Scientist: The target is RNA pyrophosphohydrolase from Methanospirillum: MMHLKHKNKDYRHNVGICLFNQKGLVLVAERRDFRGSWQMPQGGVKAGEEPEDAVFREMKEEIGTDNGRIISKIPGYLCYDFLEPTQYKGQQQEWFALLFLGKDAEINVLKEHKGKESEFVNWRWVPLQETVDLIIPFKKDVYMVVRDAFTPISEALSRGEDVHGVTLIL

The starting minibinder is: MLEVMKEIFKILKEYPDDPEKLMEKVKEYAEEQLKNPEVSEIMKEALRKVLEFIKDNEKNLDNFADDFEEFLNDLLQDLIEREQ

This is the structural model for those sequences.
């Protein structure tokens, strides 16, 4: 796992979504094809698409709602290599912390979007600390960086505090 | 086990810009291997997931090859971990 300052054309450009509720818990969803593995939503950035727009598009596609606000972003790109590269060497991910502004009833991981079924079959709120233990092992290094960086946001929300200007642990 | 996955990755390399042909060739190969008694049950489960991925994503042509590469690498990692 590498932390890059600049986008690298050999890696697929991707966004990760650390979606907090008002209590400082984060959304994870169970993968249809890998039952027992729970991940934060993620997806590829399209050609010509801004990463912030990709975040809301993927949020809508993956969990059925885009009712959230960006709090912060980890600077640069978290990169991991594919075991069997073909199109790309691996993924380079921009990770965003968002605050969910809706009600839990708005979340729907089973909703089809533009002919693509959701890759998830279930979802739940969990402590940010637990996400590292729920992810497929080869993504753990990325998730540890995300966990450490966004812990101050989780703590602020758990105390009912404002998250504006919260400093990340990088 | 690696030979089946290697062939699917080879097909991905051959048709990265033609998602309909990519899906066609992968489906044909997967369906053939599902009938092969020498293919392990673990690999047959993986092939069913490949067919399910295609069904679930067949109308998302713009990103199919890139999503498929990510999916196949996740699947390969899962297969390797199950062999431990």
């Amino acid at each position: 796992m590498m932390h890059l300052k600049h986008k690298n054309k050999d890696y697929r450009h991707n966004v990760g979504i650390c979606l907090f509720n008002q209590k400082g818990l984060v959304l994870v969803a169970e993968r249809r094809d890998f039952r027992g593995s729970w991940q934060m939503p993620q997806g590829g950035v399209k050609a010509g698409e801004e990463p912030e727009d990709a975040v809301f598009r993927e949020m809508k596609e993956e969990i059925g709602t885009d009712n959230g606000r960006i709090i912060s972003k980890i600077p640069g790109y978290l990169c991991y290599d594919f075991l069997e590269p073909t199109q790309y060497k691996g993924q380079q991910q921009e990770w965003f912390a968002l605050l969910f502004l809706g009600k839990d009833a708005e979340i729907n991981v089973l909703k089809e979007h533009k002919g693509k079924e959701s890759e998830f079959v279930n979802w739940r709120w969990v402590p940010l600390q637990e996400t590292v233990d729920l992810i497929i092992p080869f993504k753990k290094d990325v998730y540890m960086v995300v966990r450490d960086a966004f812990t101050p946001i989780s703590e602020a929300l758990s105390r009912g505090e404002d998250v504006h200007g919260v400093t990340l642990i990088l | 086990m690696l030979e089946v996955m290697k062939e699917i990755f080879k097909i991905l390399k051959e048709y990265p810009d033609d998602p309909e042909k990519l899906m066609e060739k992968v489906k044909e190969y997967a369906e053939e291997q599902l009938k092969n008694p020498e293919v392990s049950e673990i690999m047959k489960e993986a092939l069913r997931k490949v067919l399910e991925f295609i069904k679930d994503n067949e109308k998302n042509l713009d990103n199919f090859a890139d999503d498929f590469e990510e999916f196949l690498n996740d699947l390969l990692q899962d297969l390797i971990e199950r062999e431990q």

Every structure and binding effect we discuss is a computational prediction, not a measurement.

Is binding lost on changing the binder's phenylalanine 9 to histidine, aspartate 67 to tyrosine and glutamate 70 to histidine?

Colleague: Yes, predicted binding declines sharply. The two acids form salt bridges with target Arg12, Asp67 also pairs with target Lys116, and Glu70 hydrogen-bonds to target Gln42 and Gln91. Their replacements lose these bonds, suggesting that this basic patch prefers negative charge.

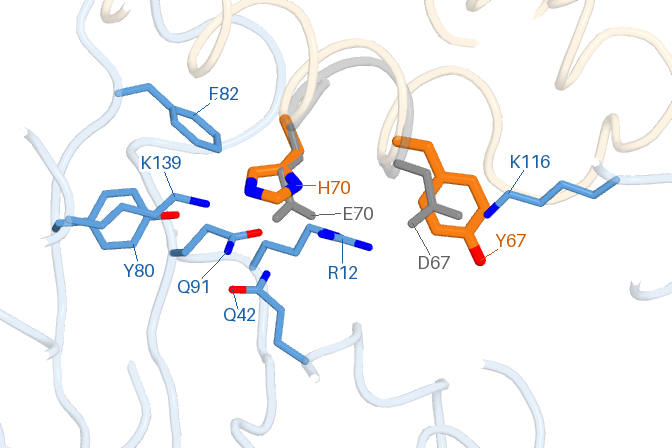
Glutamate 70 to histidine and aspartate 67 to tyrosine, old side chains gray and new orange, with target Arg12 and Lys116 in blue. Only one of the repeated predictions is pictured each time, with dashes for its possible hydrogen bonds; the text counts only contacts that most of the models share.

Scientist: Does a candidate with glutamate 69 to tryptophan, asparagine 73 to serine and leucine 75 to methionine outperform the start?

Colleague: No, it is predicted to underperform badly, with no reliable placement. Originally, binder Glu69 and Asn73 hydrogen-bond to the backbone of the target's Leu83–Tyr88 loop. Bulky tryptophan and short serine probably cannot reproduce that grip.

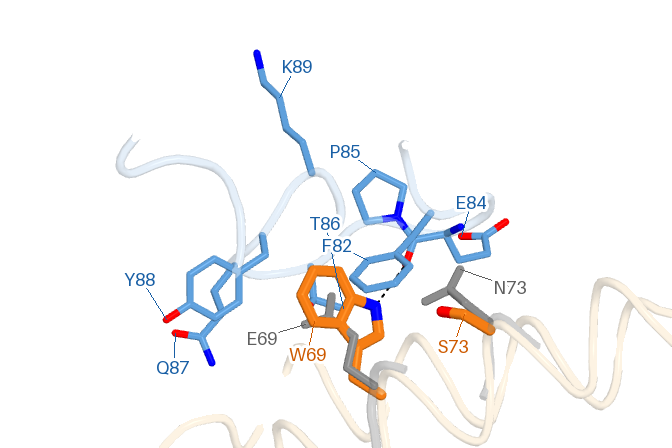
Glutamate 69 to tryptophan and asparagine 73 to serine, beside target Glu84 and Thr86.

Scientist: Do phenylalanine 9 to leucine and lysine 13 to isoleucine disrupt association?

Colleague: Yes, modelled association is severely disrupted. Both original residues, on the binder's first helix, rest against target Thr86. Branched replacements may fit poorly, but the pose is too uncertain to tell.

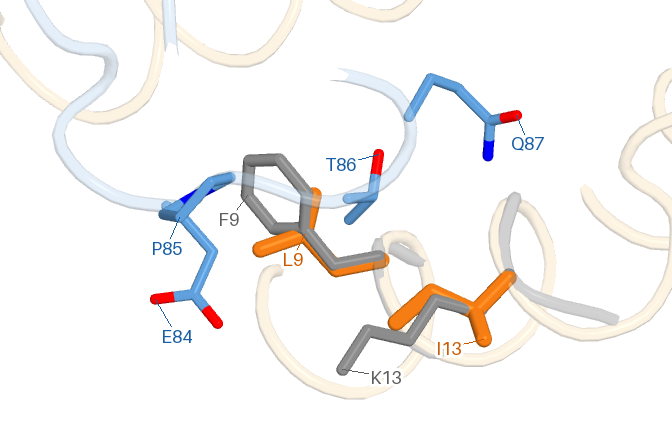
Phenylalanine 9 to leucine and lysine 13 to isoleucine, overlaid on the earlier pose near target Thr86.

Scientist: Would asparagine 60 to aspartate, glutamate 70 to leucine and asparagine 73 to leucine make the binder better?

Colleague: Probably not; it looks far worse and docks unconvincingly. Leucine side chains cannot supply the hydrogen bonds that binder Glu70 and Asn73 make, a plausible cause.

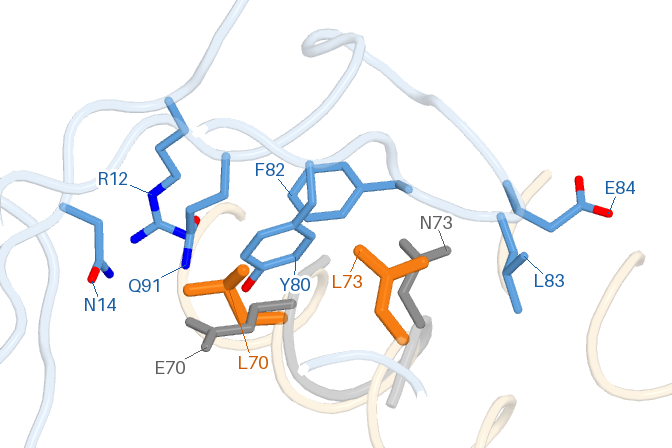
Glutamate 70 and asparagine 73 to leucine, near target Arg12 and Phe82.

Scientist: Is binding lost with phenylalanine 9 to lysine and asparagine 57 to glutamate?

Colleague: Yes, predicted binding falls steeply. The original residues touch target Glu84 and Lys116 respectively, so the new charges look complementary, yet no dependable complex emerges. Losing the ring's packing may matter more.

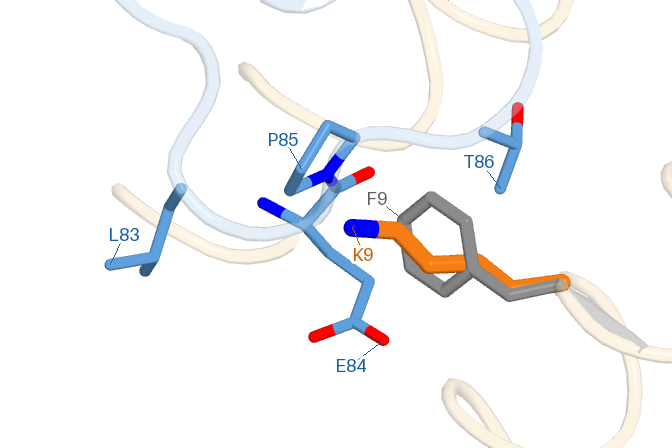
Phenylalanine 9 to lysine, overlaid on the earlier pose beside target Glu84.

Scientist: Does the candidate with aspartate 66 to proline, asparagine 73 to isoleucine and leucine 76 to lysine outperform the start?

Colleague: No, it is expected to underperform greatly, and its position is unresolved. Proline may distort the binder's fourth helix, isoleucine cannot hydrogen-bond like asparagine, and lysine brings charge where leucine meets target Leu83.

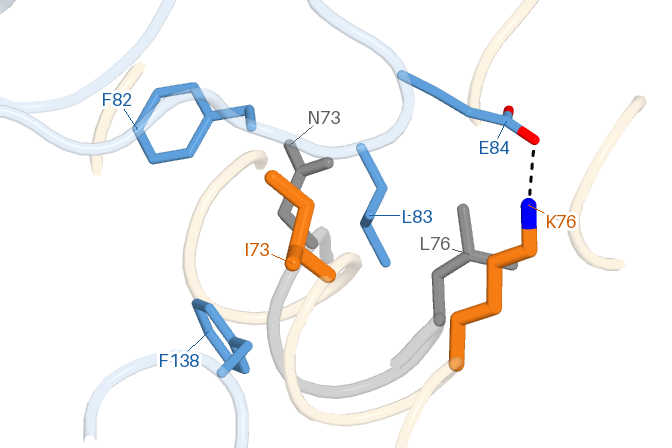
Asparagine 73 to isoleucine and leucine 76 to lysine, near target Phe82 and Leu83.

Scientist: Do leucine 12 to phenylalanine and aspartate 66 to glutamate disrupt association?

Colleague: No, predicted association is essentially unaffected. The longer acid gains a salt bridge to target Arg12 and a hydrogen bond to Tyr88, while phenylalanine reaches target Gln87. Losses elsewhere, including a backbone bond to target Glu117, may offset this. The start remains the working design.

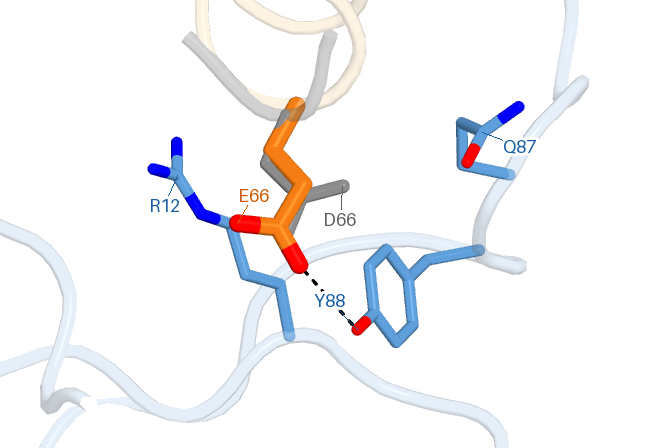
Aspartate 66 to glutamate, with target Arg12 and Tyr88.

Scientist: Would asparagine 57 to histidine, asparagine 60 to aspartate and aspartate 62 to glutamate improve the binder?

Colleague: Probably, yes; predicted binding improves, and this becomes the working design. The contacts don't readily explain why: binder positions 57 and 60 largely let go of target Lys116, and 62 has no stable partner. Elsewhere, binder Leu12 gains a backbone hydrogen bond with target Gln87.

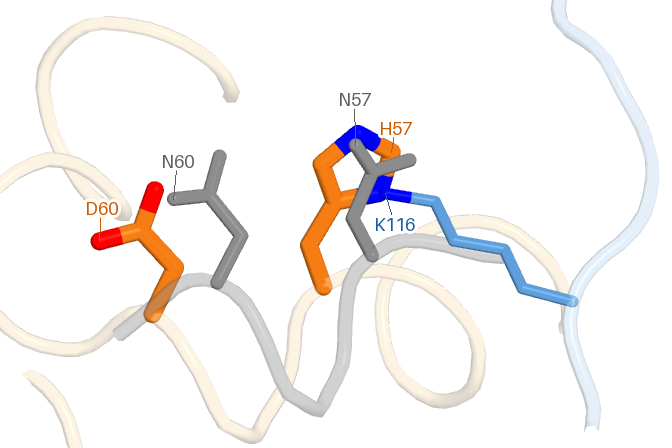
Asparagine 60 to aspartate and asparagine 57 to histidine, near target Lys116.

Scientist: Is binding lost with phenylalanine 9 to tryptophan, proline 16 to isoleucine and phenylalanine 71 to leucine?

Colleague: Yes, computed binding drops heavily. Tryptophan keeps the old ring's partners, but binder position 71 trades target Phe34 for Asp33. Isoleucine meets target Gln87, which loses hydrogen bonds with binder Leu12 and Glu69. Either disturbance could contribute.

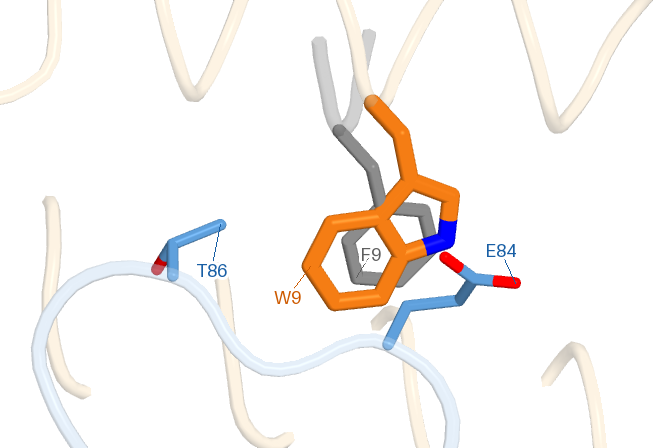
Phenylalanine 9 to tryptophan, beside target Glu84 and Thr86.

Scientist: Do phenylalanine 9 to asparagine and glutamate 70 to leucine outperform the working design?

Colleague: No, that candidate is predicted to underperform. Binder position 9 loses target Glu84. Leucine lies against target Phe82 and Gln91, but packing apparently cannot compensate for the missing ring, salt bridge and hydrogen bonds.

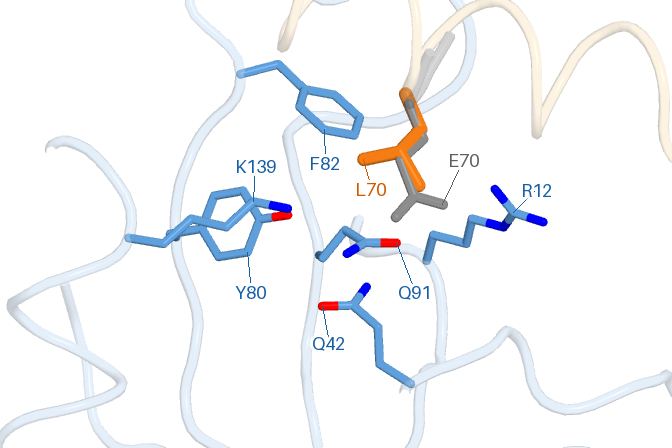
Glutamate 70 to leucine, among target Arg12, Phe82 and Gln91.

Scientist: Do alanine 65 to valine and aspartate 78 to leucine disrupt association?

Colleague: No, modelled association is promoted, and both mutations join the working design. Valine reaches target Gln87, whereas alanine has no lasting contact. Leucine keeps target Phe34 and adds Ile136, a hydrophobic surface that plausibly suits it better than an acid. Binder Glu70 also gains a salt bridge with target Lys139. Neither mutation can be credited alone.

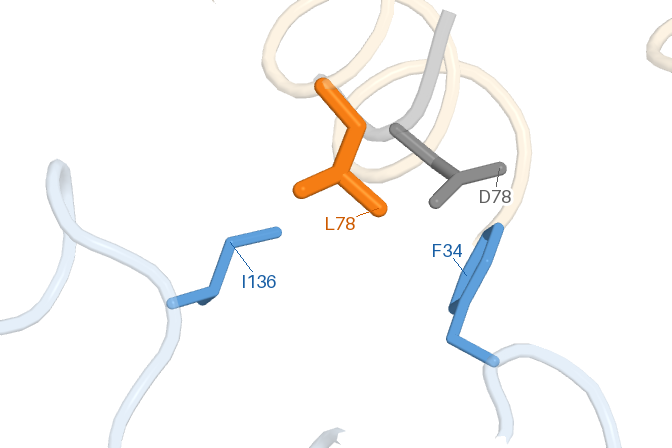
Aspartate 78 to leucine, with target Phe34 and Ile136.

Scientist: Would aspartate 56 to histidine, histidine 57 to aspartate and leucine 75 to tryptophan make the binder better?

Colleague: Probably not; it looks worse. Yet histidine removes a like charge near target Glu117, aspartate pairs with target Lys116, and tryptophan retains target Phe34. Binder Asp74 loses target Ile136, but the cause remains unclear.

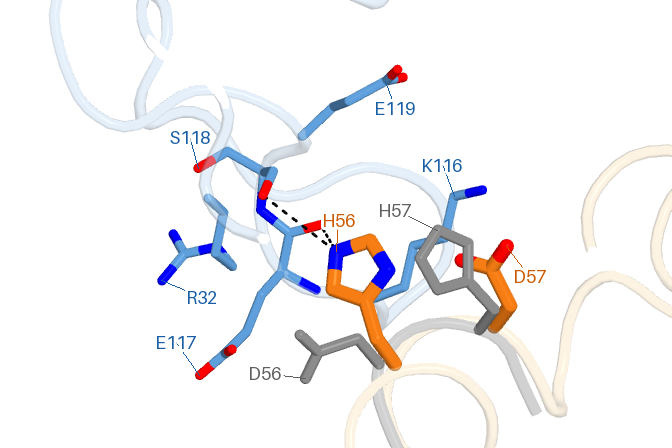
Aspartate 56 to histidine and histidine 57 to aspartate, near target Lys116 and Glu117.

Scientist: Is binding lost with aspartate 56 to tryptophan and glutamate 70 to asparagine?

Colleague: No, predicted binding is preserved, though neither mutation is kept. Asparagine gives up the glutamate's salt bridges and hydrogen bonds, touching only target Phe82. Compensation may come from tryptophan bonding to the backbone of target Glu117, and binder Asp60 and Glu62 pairing with target Lys114.

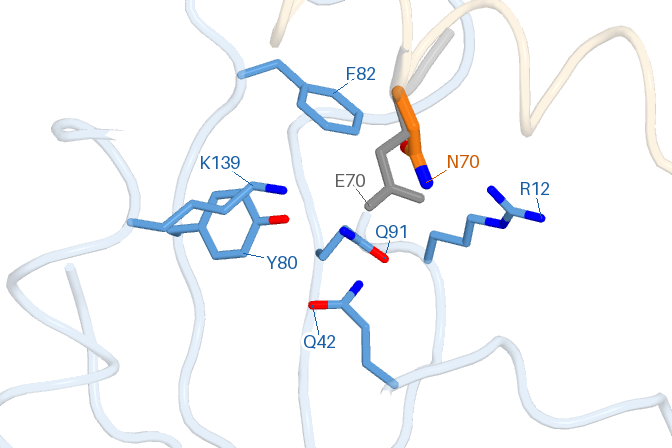
Glutamate 70 to asparagine, among target Arg12, Phe82 and Lys139.

Scientist: Does the candidate with histidine 57 to asparagine and glutamine 77 to histidine outperform the working design?

Colleague: No, they are predicted to perform alike, so the working design stays. Asparagine still touches target Lys116, and histidine keeps target Leu83 and Phe138, suggesting some tolerance at both positions.

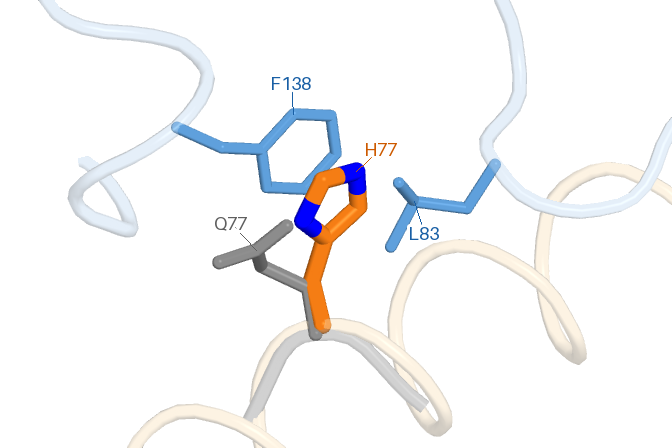
Glutamine 77 to histidine, beside target Leu83 and Phe138.

Scientist: Do leucine 12 to isoleucine and glutamate 69 to phenylalanine disrupt association?

Colleague: Yes, predicted association suffers greatly. Isoleucine loses target Thr86. Phenylalanine lies along the target loop but cannot replace the glutamate's hydrogen bonds to the backbone of Thr86, Gln87 and Tyr88, which likely anchor the binder.

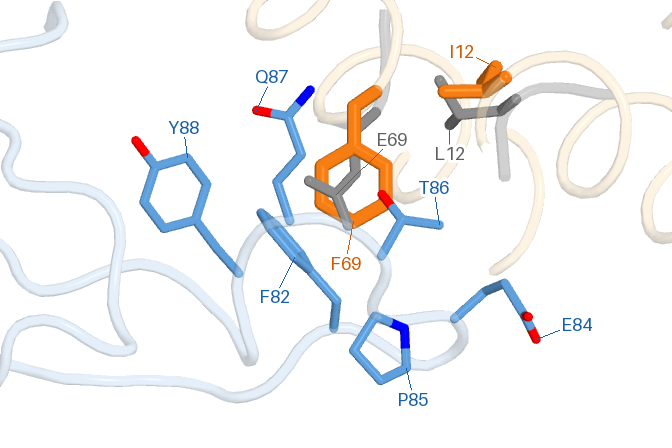
Glutamate 69 to phenylalanine and leucine 12 to isoleucine, near target Thr86 and Gln87.

Scientist: Would lysine 49 to phenylalanine, aspartate 56 to glutamate and glutamate 69 to lysine improve the binder?

Colleague: Probably not; it looks much worse, with no trustworthy bound arrangement. Lysine at 69 offers a positive hydrogen-bond donor where the target loop seems to want an acceptor. Binder Lys49's bond to the backbone of target Asp33 may also be missed.

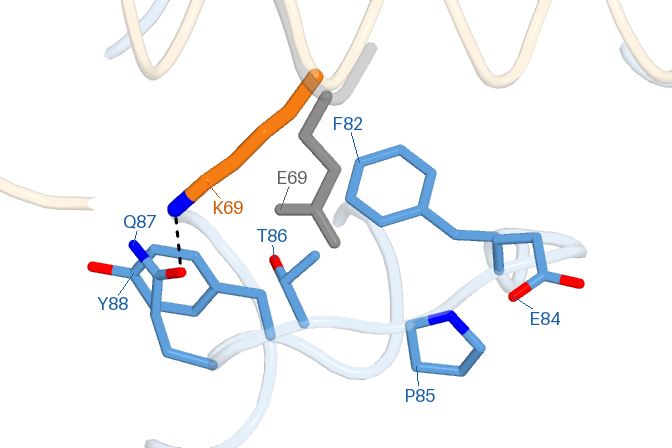
Glutamate 69 to lysine, beside target Thr86, Gln87 and Tyr88.

Scientist: Is binding lost with valine 65 to phenylalanine, glutamate 70 to valine and leucine 76 to proline?

Colleague: Yes, computed binding declines drastically. Phenylalanine only grazes target Gln87, and valine forfeits the glutamate's polar bonds. Proline loses target Leu83 and Glu84 and may kink the binder's fourth helix.

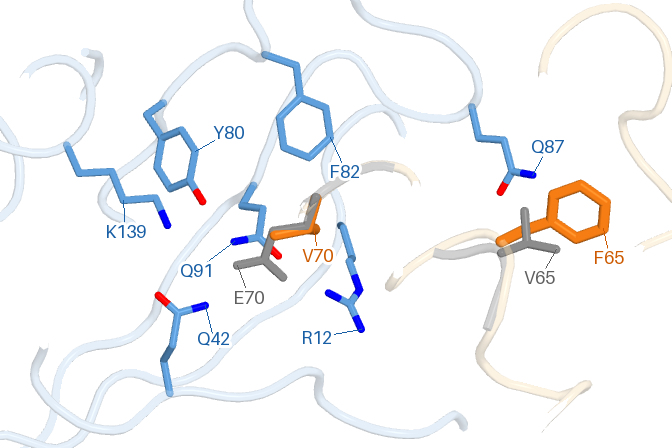
Glutamate 70 to valine and valine 65 to phenylalanine, with target Arg12, Phe82 and Gln87.

Scientist: Which design is best overall?

Colleague: The predictions favor the one carrying His57, Asp60, Glu62, Val65 and Leu78: MLEVMKEIFKILKEYPDDPEKLMEKVKEYAEEQLKNPEVSEIMKEALRKVLEFIKDHEKDLENFVDDFEEFLNDLLQLLIEREQ

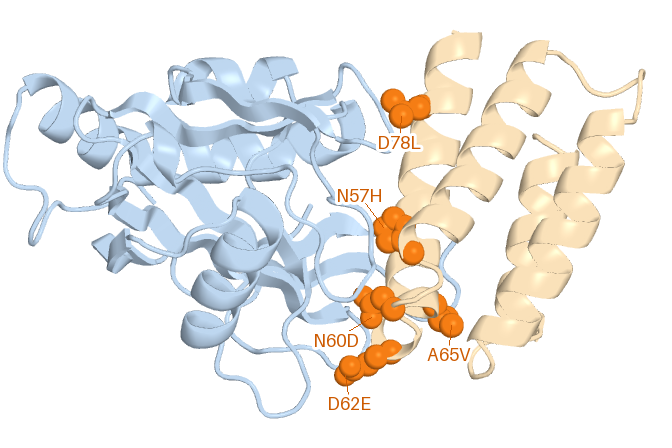
The final complex, target pale blue and binder pale orange, with side chains that differ from the start as orange spheres.

Scientist: What does this target want from a binder?

Colleague: The predictions favor an intact fourth helix with a polar core of contacts. Binder Glu69 and Asn73 hydrogen-bond to the target's Leu83–Tyr88 backbone, and every candidate replacing either fares far worse, although always alongside other mutations. Binder Asp67, Glu70 and Asp74 supply acids for target Arg12, Arg31, Lys116 and Lys139. Of the replacements at 70, only asparagine breaks even, with new contacts elsewhere.

Beside these, they favor hydrophobic packing: binder Phe71, Leu75 and Leu78 around target Phe34, binder Leu76 on target Leu83, and binder Val65 on target Gln87. They also favor keeping binder Phe9, since every candidate changing it fares worse. They argue against prolines in the fourth helix, against trading its hydrogen-bonding side chains for greasy ones, and against assuming that an extra salt bridge means a better binder.